Interviewer: This site on the tail protein from Asticcacaulis mixes methionines, leucines and valines with acidic aspartates, so a binder has to cover greasy surface while also accommodating negative charge. Our starting point is a 69-residue helical minibinder.

Target sequence: METQTVTLSAPIKRGDNEITELTLRKPKGGELRGLSMAQIQMGDVNTHITLIPRIASPVVTEQDMAAMESDDLADVIDTAVGFFMTKAARGLLRNPSTN

Starting binder: SRELARRVYELARRLRREAILAGEGSPRYRSLRSVYARLAPEIFGEPVESLPPERVEEMIAEAERVLAQ

Predicted structure:
């Protein structure tokens, strides 16, 4: 299962604990249902507020996403968009040892 | 070349991020999204390195221009 991890500069509060890191998995057809691929690829905030809760661990809600600091949100969206880039594009932006 | 392709992909990520940070209601949003939309098919479909170098350089110049505004 392809996954990528994102560190949050402003943790999400969960009772006495904090979520400081989200692990996203590559979306499958079920997680994409009802969403526009064009909007996902464009980084549309409303679309990603819906998508990210479907693919993130630990569990986060749409309300958690909506309350996220904009720079953290941009980082999470960037990570999610990366799953849809070609392997060539991803290889050029990262260390090629993970080809 | 691979260096030009890497530059395009990096600029595309910056365009997307800047549009997110600028917000849908800002004057910059439309400009950033317009340039990004032009690059998106190249990022998610055909590899940039397969395009003529002058086409890639035009994409870079356009992205750099709007990011500088």
């Amino acid at each position: 299962m392809e996954t990528q991890t994102v560190t949050l500069s402003a943790p999400i509060k969960r009772g006495d604990n904090e979520i400081t890191e989200l692990t996203l998995r590559k979306p499958k057809g079920g997680e994409l249902r009802g969403l526009s691929m064009a909007q996902i690829q464009m980084g549309d905030v409303n679309t990603h507020i819906t998508l990210i809760p479907r693919i993130a661990s630990p569990v986060v809600t749409e309300q958690d996403m909506a309350a996220m600091e904009s720079d953290d949100l941009a980082d999470v969206i960037d990570t999610a968009v990366g799953f849809f880039m070609t392997k060539a594009a991803r290889g050029l932006l990262r260390n090629p040892s993970t080809n | 070349s691979r260096e030009l392709a890497r530059r395009v992909y990096e600029l595309a990520r910056r365009l997307r991020r800047e549009a997110i940070l600028a917000g849908e209601g800002s004057p910059r949003y439309r400009s950033l999204r317009s340039v990004y939309a032009r690059l998106a098919p190249e990022i998610f479909g055909e590899p940039v390195e397969s395009l003529p170098p002058e086409r890639v350089e035009e994409m870079i110049a356009e992205a750099e221009r709007v990011l500088a505004q």

How do the two meet?

Designer: The binder's first helix runs past the target's Leu92, Leu93 and Ala74, with arginines reaching Asp75 and Asp78. Its second helix covers the target's Gln41, Met42 and Met85. All structures and binding effects here are computed predictions, not experimental measurements.

Interviewer: Taking that design as the baseline, what does Leu21Ile do?

Designer: Predicted affinity is essentially unchanged. Leu21, in the first helix, rests against the target's Ser70, which isoleucine only grazes. That contact seems to contribute little, and we keep the baseline.

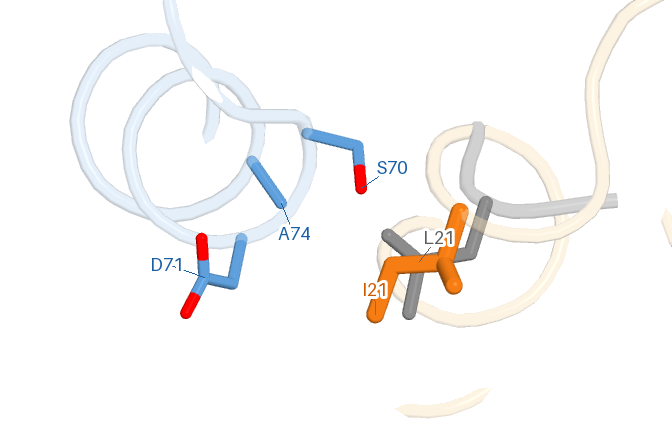
Leu21Ile near target Ser70, Asp71 and Ala74, with the old side chain gray, the new one orange and target residues blue. Each close-up shows one of several predicted models, with close polar atoms joined by dashes; only those that persist from model to model count as bonds in the text.

Interviewer: What about Arg6Asp+Ala37Leu+Phe44Leu?

Designer: This mutant is far less likely to bind, by the model, which cannot place it reliably. In the baseline, Arg6 meets target Leu92, Ala37 meets Met42, and Phe44 lies against Gln41, Val81, Phe84 and Met85. Losing that broad aromatic contact could be costly, but the charge reversal and the extra bulk at 37 are also suspects.

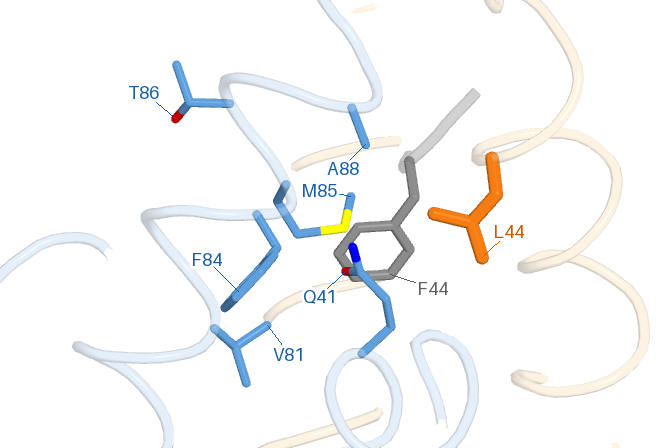
Phe44Leu with target Gln41, Val81, Phe84 and Met85.

Interviewer: And Tyr9His+Glu10Gly+Tyr36Phe?

Designer: Predicted affinity decreases. Histidine keeps Tyr9's contacts with target Ala89 and Leu93 but loses Leu92, and glycine nearly gives up Glu10's contact with Leu93. In the second helix, phenylalanine lacks the hydroxyl for Tyr36's hydrogen bond to the target's Gln41 backbone. Binder residues Arg6, Ala37 and Ile43 lose contacts too, so I cannot blame one mutation.

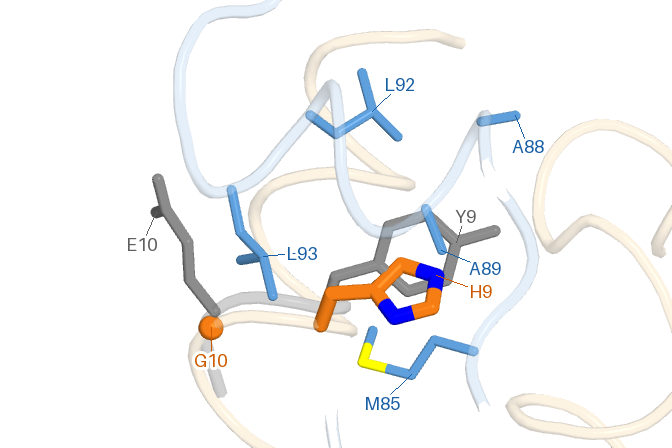
Tyr9His and Glu10Gly beside target Ala89, Leu92 and Leu93.

Interviewer: How does Ile20Phe fare?

Designer: It is predicted to bind more weakly. Ile20, in the first helix, fits among the target's Val45, Ala74 and Ile77. The ring keeps Val45 but trades the other two for Ser70 and Leu73, while the binder's Arg6, Glu10 and Arg16 each lose a contact. I infer that it is too bulky for this spot and disturbs how the helix sits.

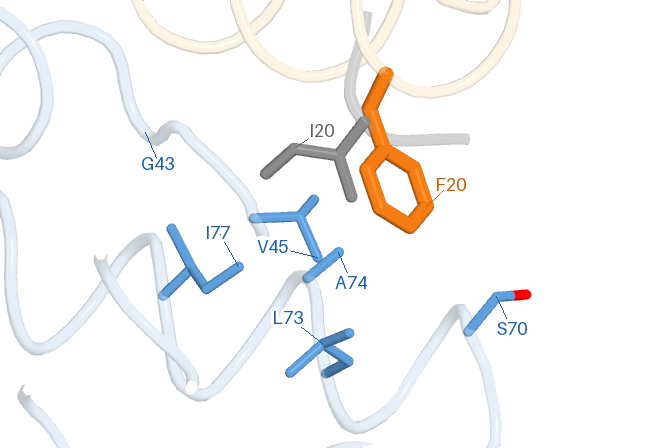
Ile20Phe among target Val45, Ser70, Leu73, Ala74 and Ile77.

Interviewer: What happens with Leu21Glu+Arg33Tyr+Tyr36Phe?

Designer: Predicted affinity decreases sharply, and no dependable complex emerges. Glutamate would bring negative charge near the target's Asp71, tyrosine replaces the flexible arginine lying against Met42, and the Tyr36 hydroxyl is gone. Any of these might matter.

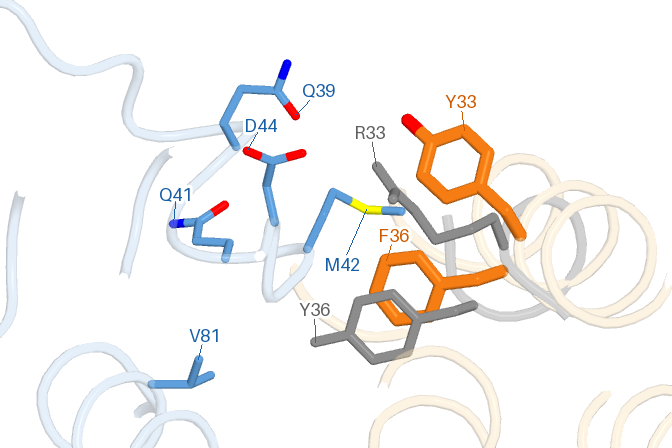
Tyr36Phe and Arg33Tyr laid onto the earlier design's pose, near target Gln41, Met42 and Asp44.

Interviewer: And Leu21Ala+Tyr36Phe+Glu62Asp?

Designer: By the model, binding becomes less likely. Ala21 no longer reaches the target, and position 62, in the third helix, makes no lasting contact either way. Phe36 still touches target Gln41 and Met42 without the hydrogen bond, and Ala37 loses Met42. The binder's Arg17 gains interactions with Ala74 and Asp78, apparently too little to compensate. The missing hydroxyl is a plausible cause, though it is not isolated.

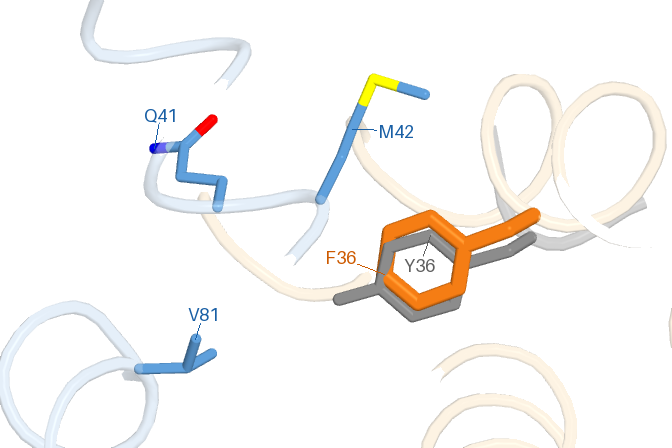
Tyr36Phe beside target Gln41, Met42 and Val81.

Interviewer: What does Arg6Lys do?

Designer: Predicted affinity holds about steady, so the baseline stays. Lysine lies against target Leu92 as arginine does. Both offer a long carbon stem with a positive tip, which seems sufficient this early in the first helix.

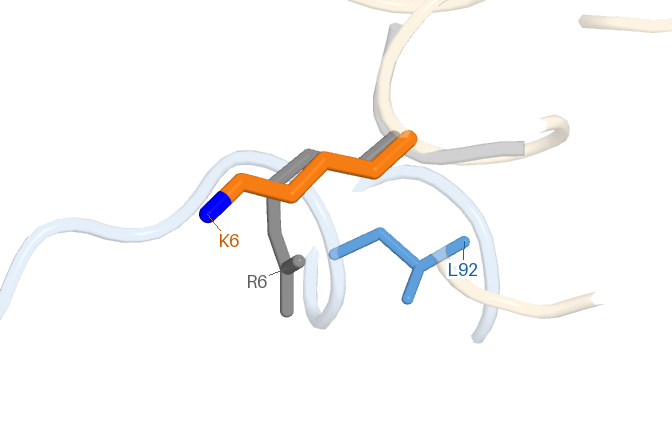
Arg6Lys next to target Leu92.

Interviewer: How about Arg6Phe+Tyr9Trp+Phe44Leu?

Designer: The mutant is predicted to bind more weakly. Phe6 touches target Leu93 instead of Leu92, while Trp9 keeps Leu93 and exchanges Ala89 and Leu92 for Met85. Leu44 only brushes Met85 and Thr86, giving up the broad coverage of phenylalanine. The binder's Glu10 and Ile43 also lose contacts. Larger rings in one place apparently do not make up for poorer fit overall.

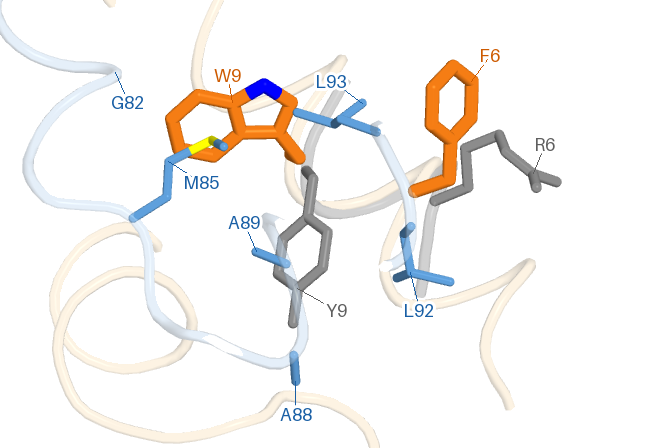
Tyr9Trp and Arg6Phe near target Met85, Ala89, Leu92 and Leu93.

Interviewer: What is the result of Arg16Asn?

Designer: Predicted affinity decreases. Arg16 does two jobs from the first helix: it lies along the target's Met42, Gly43 and Val81, and forms a salt bridge with Asp78. Short, neutral asparagine loses the bridge and hardly reaches the surface. The binder's Arg33 gains hydrogen bonds to the backbone of Met42 and Gly43, but Arg6 loses Leu92. Both length and charge probably count at 16.

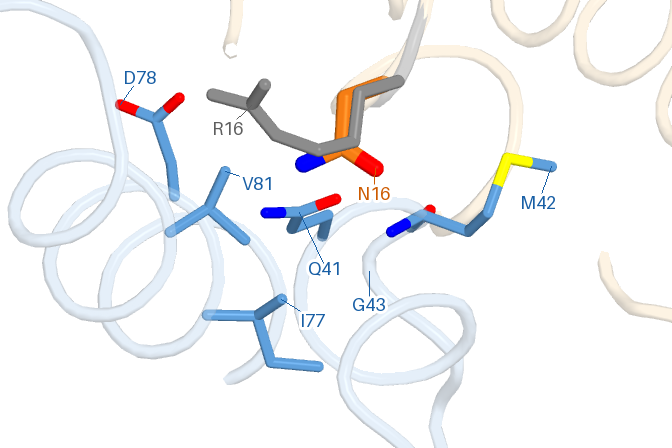
Arg16Asn with target Met42, Gly43, Asp78 and Val81.

Interviewer: And Arg6Leu+Arg16Asp+Arg33Ile?

Designer: Binding is much less likely, by the model, and the placement is too uncertain to read contacts. Three positive charges disappear, along with the arginines that meet target Leu92 and Met42. Aspartate at 16 would also face the target's Asp78. Repulsion is a reasonable guess, but these mutations cannot be separated.

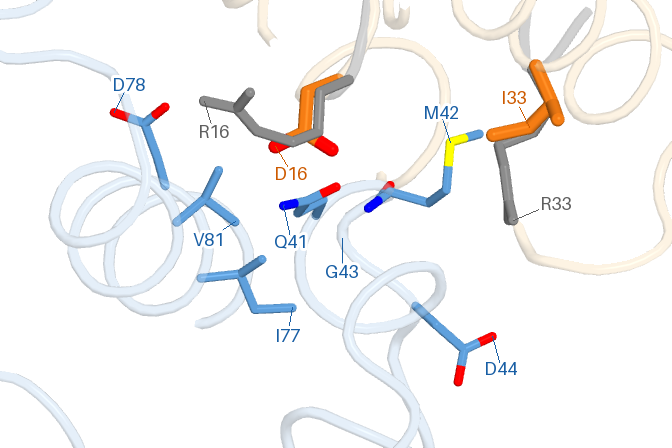
Arg16Asp and Arg33Ile laid onto the earlier design's pose, near target Met42, Asp44 and Asp78.

Interviewer: What about Arg6Phe+Arg13Phe+Ala37Ile?

Designer: Predicted affinity decreases greatly, without a trustworthy bound structure. Arg13 normally touches target Leu93 and forms a second salt bridge to Asp78, which phenylalanine cannot do. Isoleucine may also crowd Met42 where alanine fits. Arg6Phe appears in an earlier mutant with a milder loss, so I suspect the other two more.

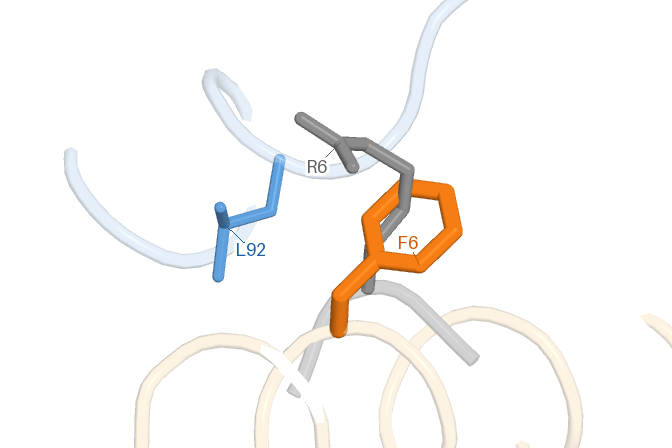
Arg6Phe beside target Leu92.

Interviewer: How does Ala40Leu fare?

Designer: It is predicted to bind more tightly. Ala40, in the second helix, has no lasting contact with the target, whereas leucine reaches Gln41 and Met42. It likely fills spare room between the binder's Tyr36 and Phe44, burying more nonpolar surface. This mutant becomes the baseline.

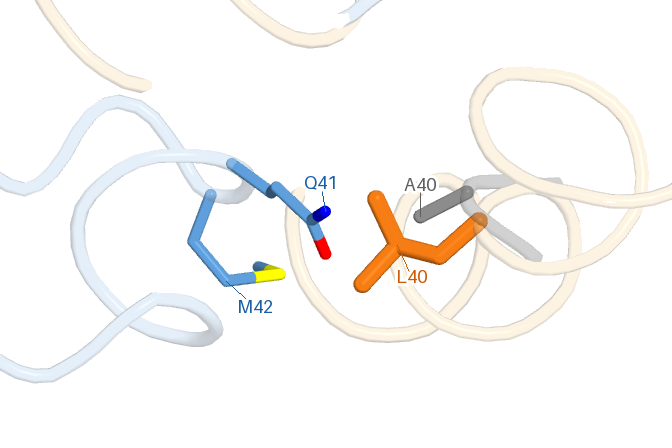
Ala40Leu beside target Gln41 and Met42.

Interviewer: On that baseline, what does Arg17Lys do?

Designer: Predicted affinity decreases. Lysine keeps both the contact with target Ala74 and the salt bridge to Asp75, and the binder's Arg33 even gains a hydrogen bond to the Met42 backbone. The contacts do not explain the loss. Arginine's broader charged group may simply suit this first-helix position better.

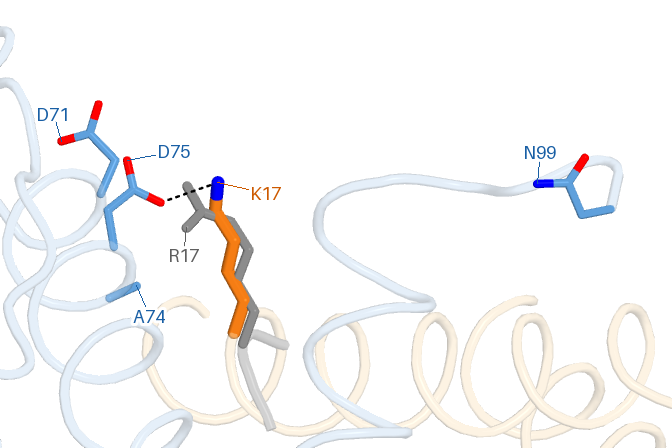
Arg17Lys near target Asp71, Ala74 and Asp75.

Interviewer: And Leu21Ile+Ala37Ser+Ile43Leu?

Designer: The model finds it about as likely to bind as the baseline, which we retain. Ile21 meets target Asp71 instead of Ser70, and small Ser37 still touches Met42. In the second helix, Leu43 trades contact with Met85 for a backbone hydrogen bond to Thr86, while Arg16 loses Met42. These shifts may be minor or may cancel.

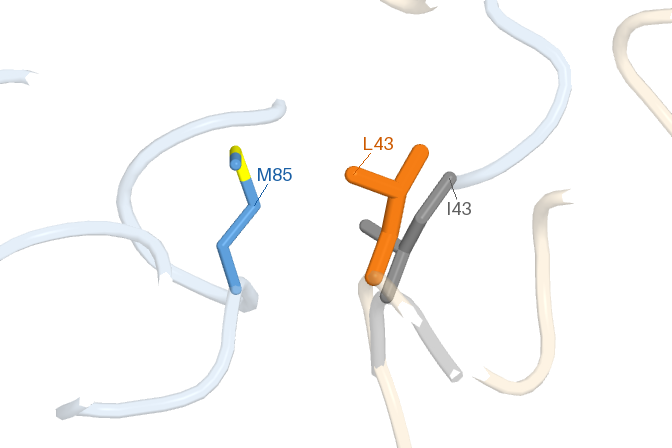
Ile43Leu next to target Met85.

Interviewer: What about Leu21Ile alone, now that Leu40 is present?

Designer: There is no appreciable change in predicted affinity. Isoleucine again just skims target Ser70, and the binder's Arg16 loses its Met42 contact at no evident cost. Either branched side chain seems acceptable, and the baseline keeps leucine.

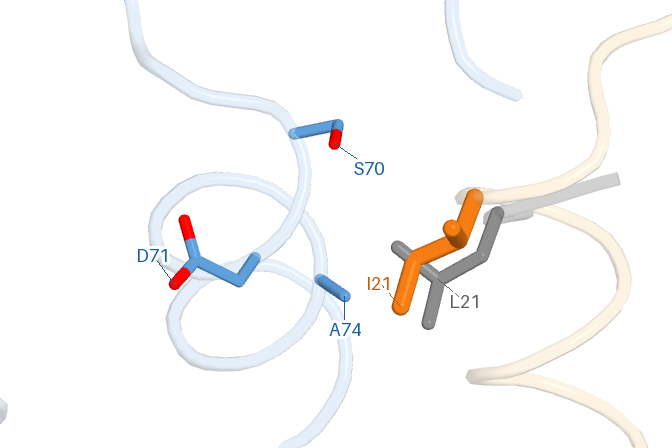
Leu21Ile near target Ser70, Asp71 and Ala74.

Interviewer: What happens with Tyr9Phe+Leu21Asn+Leu40Phe?

Designer: It is predicted to bind far more weakly, and the binder shifts on the target. Phe9 keeps target Ala89 and gains Met85 but loses Leu92 and Leu93. Asn21 only brushes Ser70 and Asp71, and Phe40 loses leucine's contacts with Gln41 and Met42. The binder's Arg13, Arg16 and Ile20 each shed a contact, although Arg17 gains a bridge to Asp78. Perhaps the rigid ring at 40 does not fit, but the other mutations could also drive the shift.

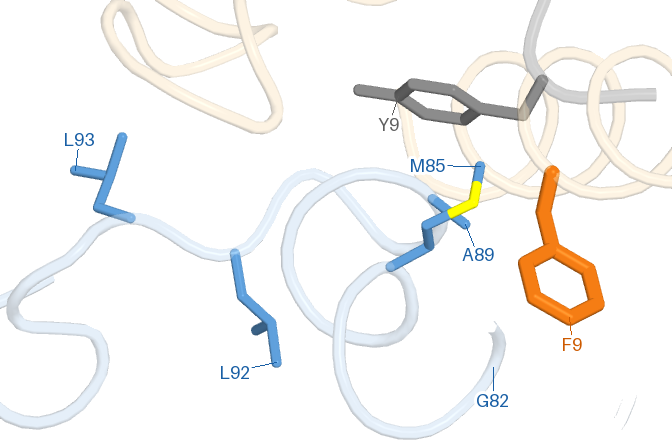
Tyr9Phe near target Met85, Ala89, Leu92 and Leu93.

Interviewer: How about Arg16His+Arg33Met+Ala37Leu?

Designer: Predicted affinity decreases steeply, and the model settles on no convincing arrangement. Histidine is shorter than arginine and mostly neutral, a poor partner for target Asp78. Methionine removes another positive charge, and leucine adds bulk beside target Met42. This agrees with the earlier losses involving these positions without singling one out.

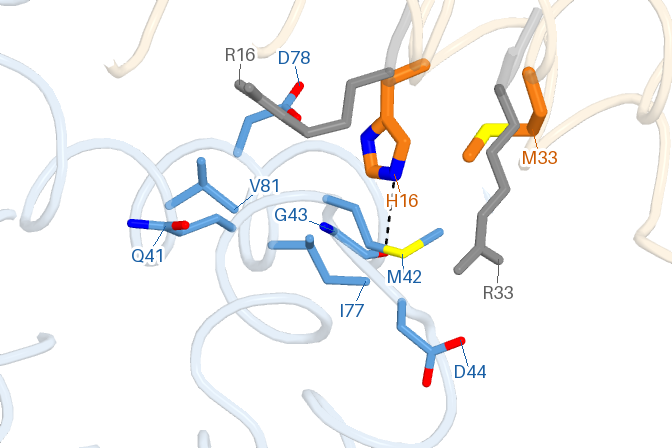
Arg16His and Arg33Met laid onto the earlier design's pose, near target Met42, Asp44 and Asp78.

Interviewer: And Leu21Ile+Glu46Gly+Pro47Ala?

Designer: Predicted affinity increases, and this becomes the baseline. Ile21 only grazes target Ser70 and Ala74. In the loop after the second helix, Gly46 lightly touches Thr86, where glutamate has no lasting contact, and position 47 stays clear of the target. Elsewhere, the binder's Arg6 gains Pro96 and Tyr9 gains Met85. Since Leu21Ile alone is neutral, the loop mutations probably contribute, perhaps by adding flexibility or removing negative charge.

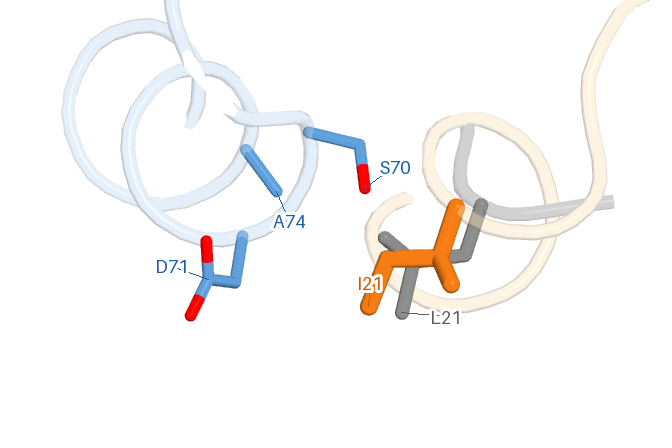
Leu21Ile beside target Ser70, Asp71 and Ala74.

Interviewer: Which design comes out best overall?

Designer: That last one, which carries Leu21Ile+Ala40Leu+Glu46Gly+Pro47Ala. It is predicted to bind much more tightly than the start, and the model is confident about its interface.

Final binder: SRELARRVYELARRLRREAIIAGEGSPRYRSLRSVYARLLPEIFGGAVESLPPERVEEMIAEAERVLAQ

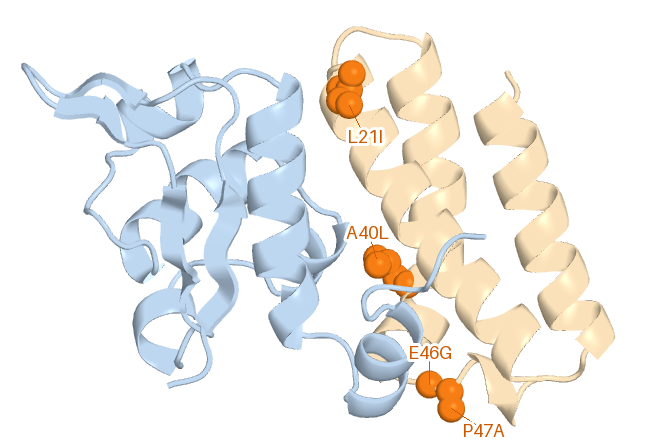
The whole final complex, with the target pale blue, the binder pale orange and side chains that differ from the start as orange spheres.

Interviewer: So what does this target want from a binder?

Designer: On the first helix, the predictions favor arginines at 13, 16 and 17 facing the target's Asp78 and Asp75, a compact hydrophobic Ile20 against Val45, Ala74 and Ile77, and Tyr9 across Met85, Ala89, Leu92 and Leu93. Position 6 accepts arginine or lysine, and 21 leucine or isoleucine.

On the second helix, they favor leucine at 40 against the target's Gln41 and Met42, with glycine and alanine in the following loop. They also support keeping Arg33, the Tyr36 hydroxyl, a small residue at 37 and the Phe44 ring, although that evidence, like the case for Tyr9 and Arg13, comes from combined mutations.

They disfavor shortening or neutralizing Arg16, substituting lysine at 17 and placing a ring at 20. More tentatively, they argue against acids facing the target's aspartates, bulk at 37 and a ring at 40.